Designing a minibinder against a Nitrospirota glutaredoxin family protein

This site on a glutaredoxin family protein from Nitrospirota poses a mixed chemical problem. A tryptophan and several aliphatic side chains offer nonpolar surface to bury, while nearby histidine, arginine and lysine residues need polar partners or access to water. All structures and binding effects described here are computed predictions, and none has been measured.

Target sequence: MVLRRKRVVRVTFYLKEGCWICDATQEMINGLMVKYDLKVTKVHIDSSDELYEMYRFDIPVLEFRDGSTLHGHIRKKDLLKKFEENKE

Starting binder sequence: MSSKLSSSKKELLKEILLPAFEIFRSAYYEFIYNQPDDDDSPEANAIEDALWDNANSLHLAIEAIEEELEQ

The starting binder meets the site with two helices and their connecting loop. Both helices contact target Trp20, while acidic residues in the loop and helix 2 pair with target Lys35, Arg75, Lys76 and Lys77. Each variant is built on, and compared with, the current lead, initially this design.

1. Y29F/E48K is computed to be strongly unfavorable. In the current lead, Tyr29 rests against target Ala24 and Glu27, while Glu48 hydrogen-bonds to target His73 and forms a salt bridge with target Arg75. The variant has no reliably modelled binding mode. Repulsion between Lys48 and that arginine is plausible, although the two substitutions cannot be separated.

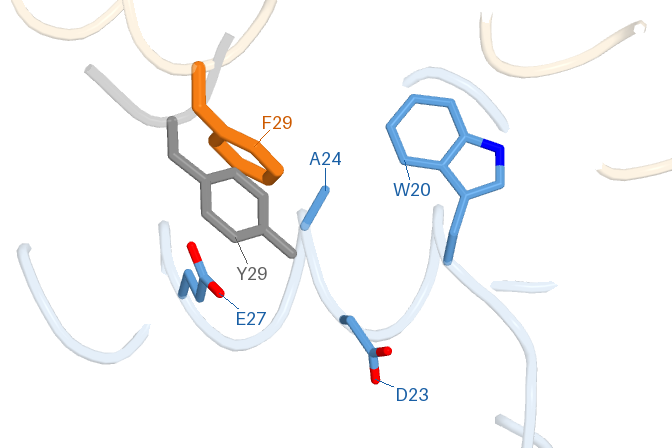
Y29F beside target Trp20, Ala24 and Glu27, with the old side chain gray, the new one orange and target residues blue. Here and below, any dashes link polar atoms that lie close in one sampled model; some don't hold up in repeat predictions, and the text doesn't count them.

2. With D40W/D49Y/W52L, predicted affinity falls sharply. Binder Asp40 and Asp49 normally pair with target Lys77 and Arg75, and binder Trp52 covers target Trp20, Ile21 and His73. The variant cannot be placed with confidence, perhaps because it gives up both charge pairing and a broad aromatic surface.

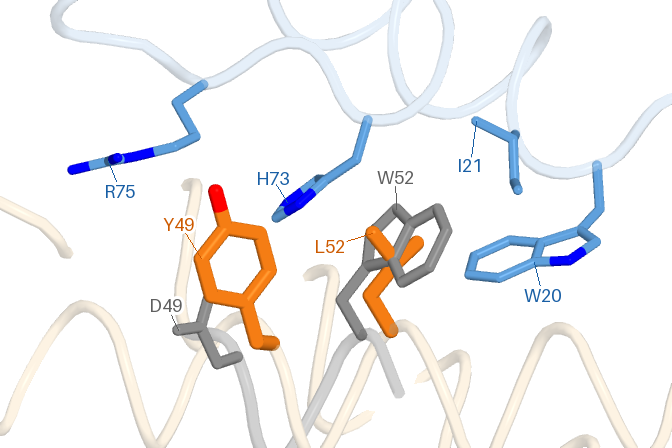
W52L/D49Y with target Trp20, Ile21, His73 and Arg75.

3. Q35L/W52H is expected to enhance affinity and becomes the current lead. In the loop, Leu35 keeps the backbone hydrogen bond to target Lys76, which needs no particular side chain. Binder His52 still touches target Trp20, Ile21 and His73, while binder Tyr28 gains packing against target Ile21 and a hydrogen bond to target His73. The smaller ring may make room for this tyrosine, though neither substitution is tested alone.

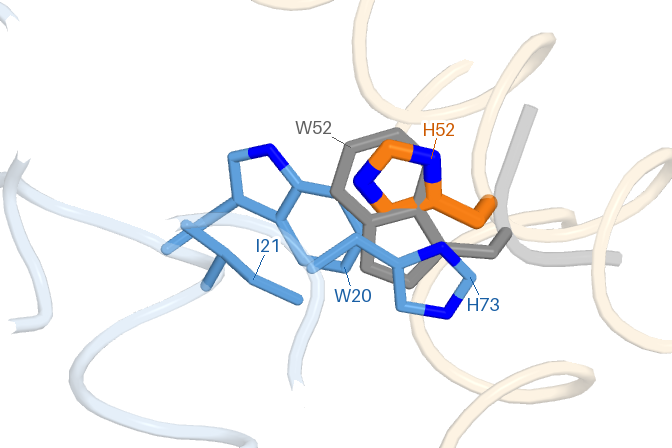
W52H among target Trp20, Ile21 and His73.

4. R25K/H52I underperforms in silico. Binder Lys25 lies against target Trp20 as the arginine does, but Ile52 loses the histidine's contact with target Ile21. Binder Tyr28 also loses its packing on target Trp20 and Ile21 and its bond to target His73. A branched side chain may fit this cluster less well than a flat ring.

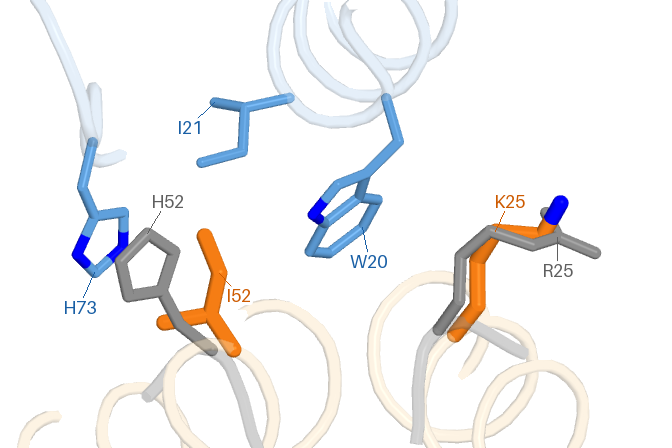
R25K/H52I near target Trp20, Ile21 and His73.

5. Predicted binding is greatly reduced by Y28N/D38E/N56K, and no dependable complex emerges. Asparagine is probably too short to replace the Tyr28 ring across target Trp20, Ile21 and Ala24. The variant also replaces Asn56, a hydrogen-bond partner of target Trp20, whereas loop residue Asp38 has no persistent contact to lose.

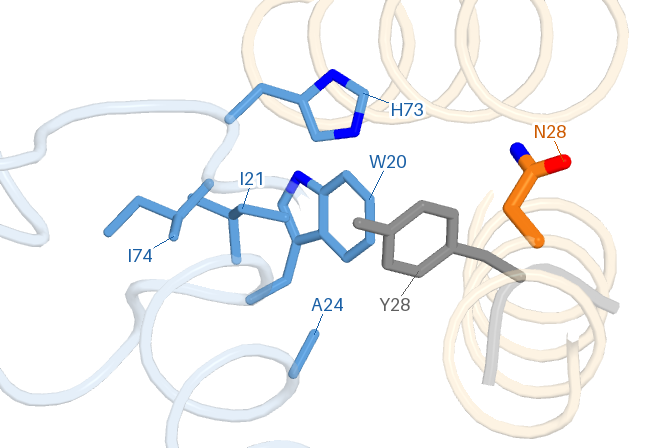
Y28N, superimposed on the earlier design's pose, with target Trp20, Ile21, Ala24 and His73.

6. F21Y/D49T/E63F is expected to reduce affinity substantially. Binder position 21 stays against target Trp20, and position 63 loses only a marginal contact with target Gly18. In helix 2, Thr49 exchanges the aspartate's salt bridge to target Arg75 for a hydrogen bond, so lost charge complementarity is one possible cause.

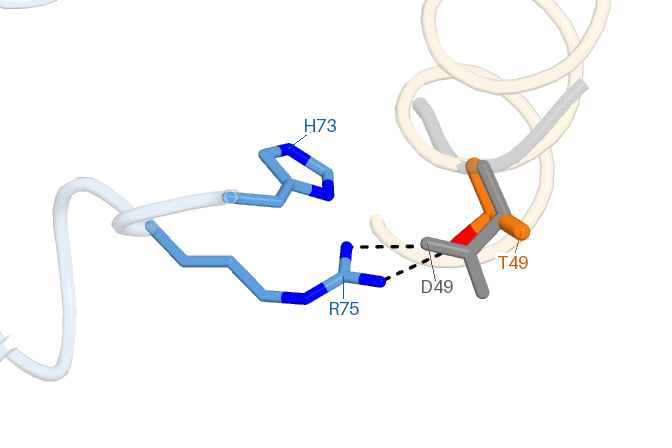
D49T beside target His73 and Arg75.

7. D40E/E48Q underperforms in silico by a wide margin. Binder Glu40 touches target Lys77 as the aspartate does. Gln48 still rests on target His73 but loses both the hydrogen bond to it and the salt bridge to target Arg75. Since glutamine nearly matches glutamate in shape, the carboxylate appears important, although the loop substitution may contribute.

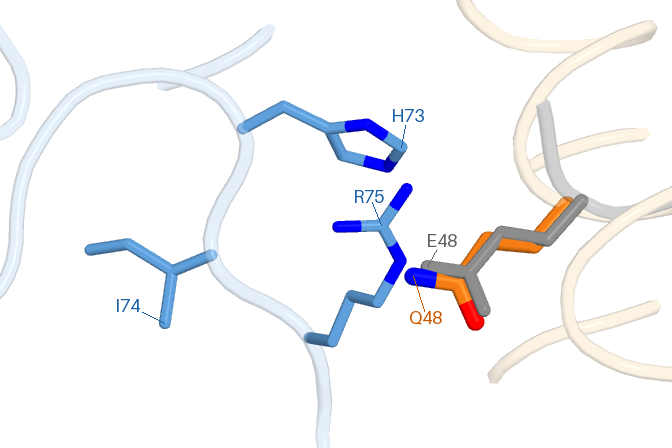
E48Q with target His73, Ile74 and Arg75.

8. For R25H/D40R/A55M, predicted affinity falls steeply. Binder Arg25 and Ala55 both contact target Trp20 in the current lead, and Asp40 lies against target Lys77. The variant's placement is uncertain, but methionine could crowd the tryptophan, and Arg40 could repel the lysine.

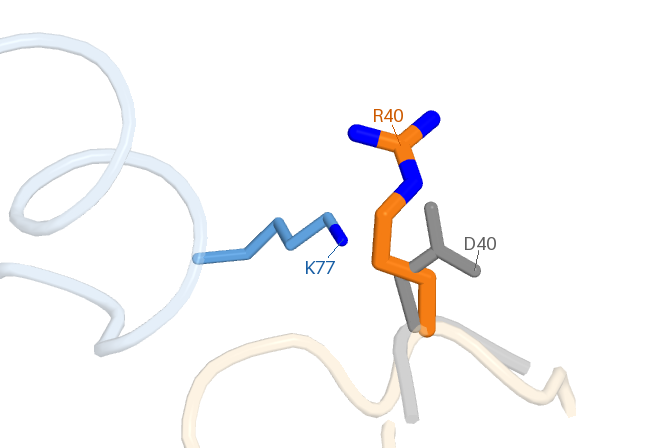
D40R, overlaid on the earlier design's pose, near target Lys77.

9. N56W/H59L/E63S is computed to be highly unfavorable. Binder Trp56 touches target Trp20 without the asparagine's hydrogen bond, Leu59 only grazes the ring that histidine packs against, and Ser63 loses a faint contact with target Gly18. A new bond from binder Tyr29 to the target Trp20 backbone apparently cannot make up for these losses along helix 2.

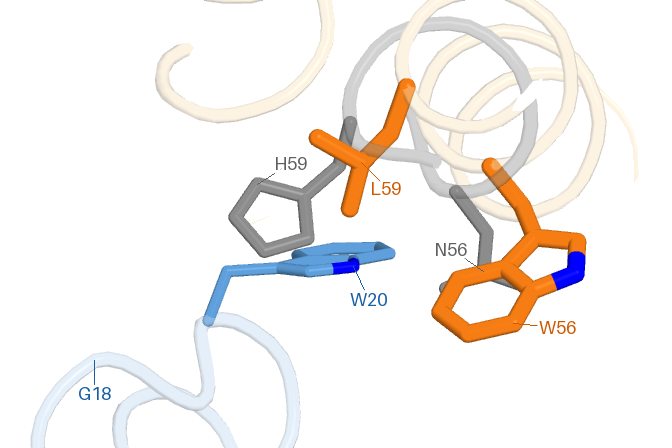
N56W/H59L beside target Gly18 and Trp20.

10. Y28N/Y29R/A55I leaves predicted binding much reduced, with no trustworthy arrangement of the complex. Helix 1 loses the tyrosines that cover target Trp20, Ile21, Ala24 and Glu27, while a bulkier residue replaces Ala55 beside target Trp20. Lost packing, crowding or both could be responsible.

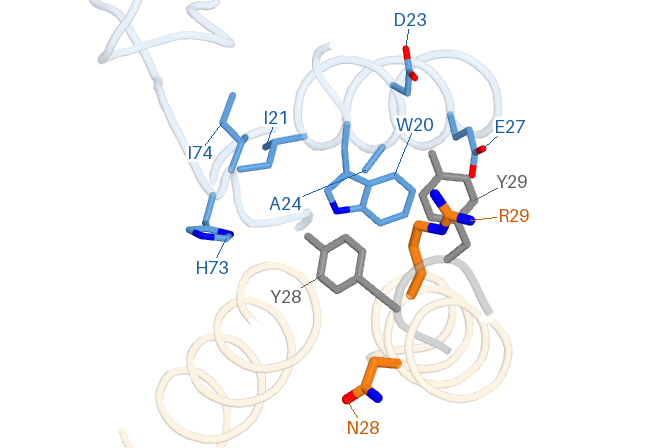
Y28N/Y29R with target Trp20, Ile21, Ala24, Glu27 and His73.

11. Y28E/E48A/N56L is expected to reduce affinity severely. It removes the hydrogen-bonding groups that binder Tyr28 and Glu48 offer target His73, along with the amide that Asn56 offers target Trp20. The new contacts cannot be modelled reliably, which is consistent with disturbing several anchors at once.

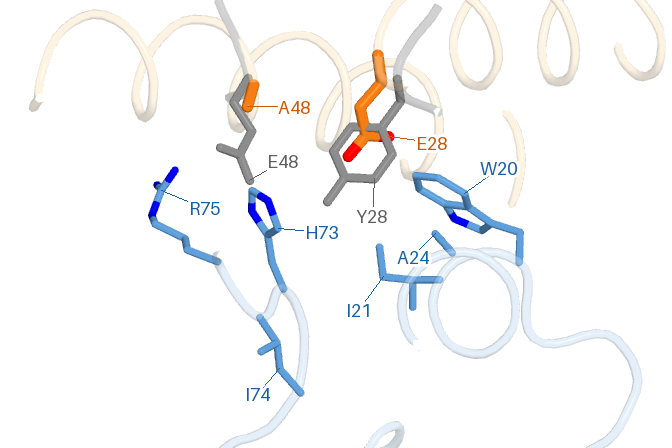
Y28E/E48A, placed on the earlier design's pose, with target Trp20, Ile21, His73 and Arg75.

12. Predicted affinity rises with S7R/Y29N/N56D, which becomes the current lead. Binder position 7 has no lasting target contact before or after, and Asn29 only brushes target Ala24 and Glu27, where the tyrosine packs. Asp56 retains the packing and hydrogen bond with target Trp20. A carboxylate may accept the indole NH more strongly than an amide does, but the contacts alone do not explain the gain.

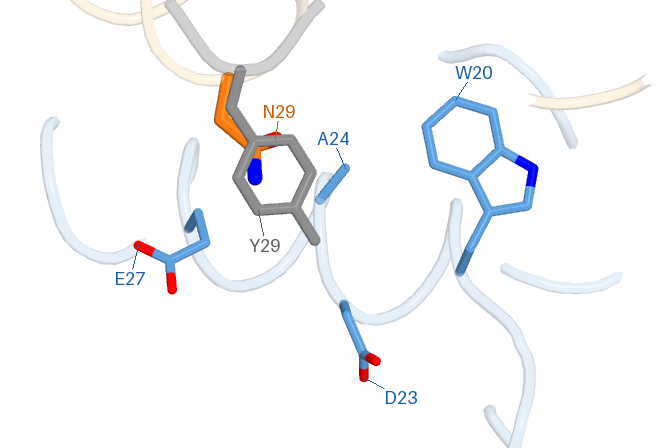
Y29N near target Trp20, Asp23, Ala24 and Glu27.

13. With P19I/R25A/H59Q, predicted binding is essentially unchanged, and the current lead stays. Binder position 19 remains out of steady contact. Ala25 and Gln59 both preserve packing against target Trp20, although the bond from His59 to the target Gly18 backbone disappears. Neither that bond nor the long arginine seems essential.

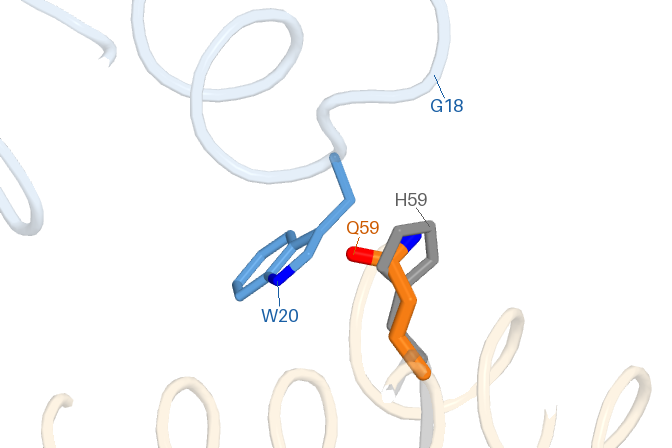
H59Q beside target Gly18 and Trp20.

14. Y28R/D37M/D56E is computed to be unfavorable. Binder Arg28 keeps contact with target Trp20 and the bond to target His73, but lacks the tyrosine's packing on target Ile21, Ala24 and His73. Met37 touches target Lys35 and Leu80 without the former salt bridge to the lysine. Glu56 bonds to target Trp20 but no longer packs there, suggesting that preserving hydrogen bonds is not enough.

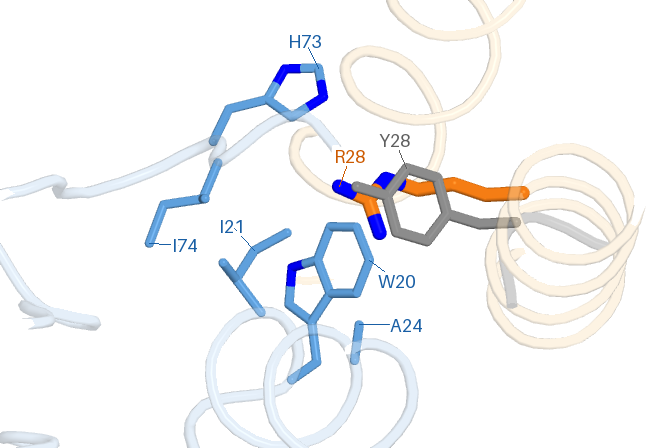
Y28R among target Trp20, Ile21, Ala24 and His73.

15. R25Y/N45D is computed to be roughly neutral and is not carried forward. Binder Tyr25 extends the contact with target Trp20 to target Asp23 and Ala24. Asp45 turns a glancing contact with target Arg75 into salt bridges with it and target Lys77. These and other gains may be offset as binder Asp40 loses packing on target Lys77, and binder His52 on target Ile21.

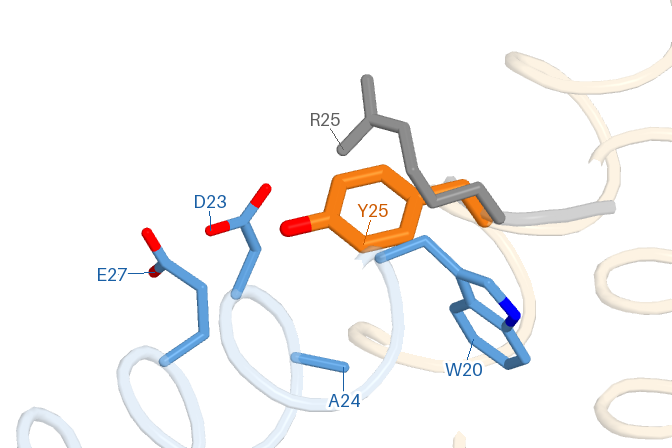
R25Y with target Trp20, Asp23, Ala24 and Glu27.

16. Predicted affinity falls with N45D/D56F/H59S. Binder Asp45 again pairs with target Arg75 and Lys77, but Phe56 scarcely contacts target Trp20 and cannot reproduce the aspartate's hydrogen bond. Ser59 bonds to that tryptophan instead, giving up the histidine's packing and its bond to target Gly18. Poorer enclosure of the indole is a likely explanation.

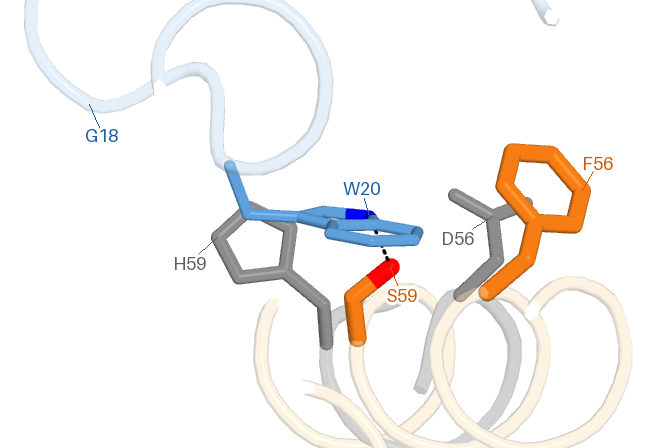
D56F/H59S beside target Gly18 and Trp20.

The best design overall is variant 12, which carries S7R/Y29N/Q35L/W52H/N56D. It outperforms the starting binder in silico, and its interface is modelled with confidence.

Final binder sequence: MSSKLSRSKKELLKEILLPAFEIFRSAYNEFIYNLPDDDDSPEANAIEDALHDNADSLHLAIEAIEEELEQ

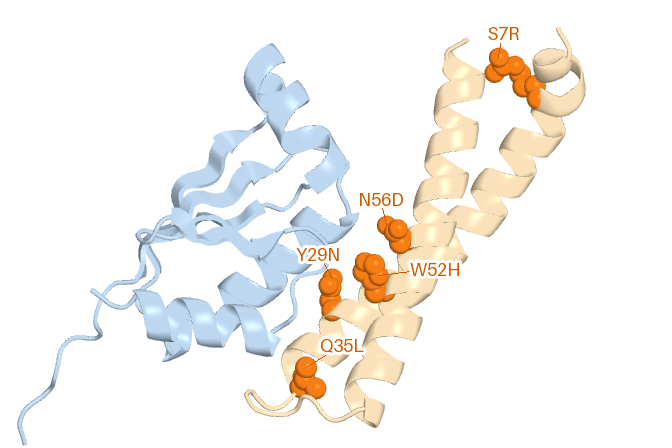
The final complex, with the target pale blue, the binder pale orange and side chains that differ from the start as orange spheres.

The predictions favor a binder that fits closely around target Trp20, Ile21 and His73. That means tyrosine at binder position 28 for both packing and hydrogen bonding, a compact ring such as histidine at 52, a small residue at 55, and a short hydrogen-bond acceptor, aspartate or asparagine, at 56. Binder Phe21 and His59 add to the packing around the tryptophan, while Ile32, never varied, contacts target Met28 and Lys76.

For the target's basic residues, the predictions favor carboxylates: binder Glu48 and Asp49 facing target Arg75, and loop residues Asp37 and Asp40 facing target Lys35 and Lys77. Binder positions 25, 29 and 35 appear more permissive. The changes to avoid are removing or reversing those negative charges, replacing Tyr28, placing an aliphatic residue at 52, and adding bulk at 55 or 56. Because every variant combines substitutions, each of these preferences remains an inference.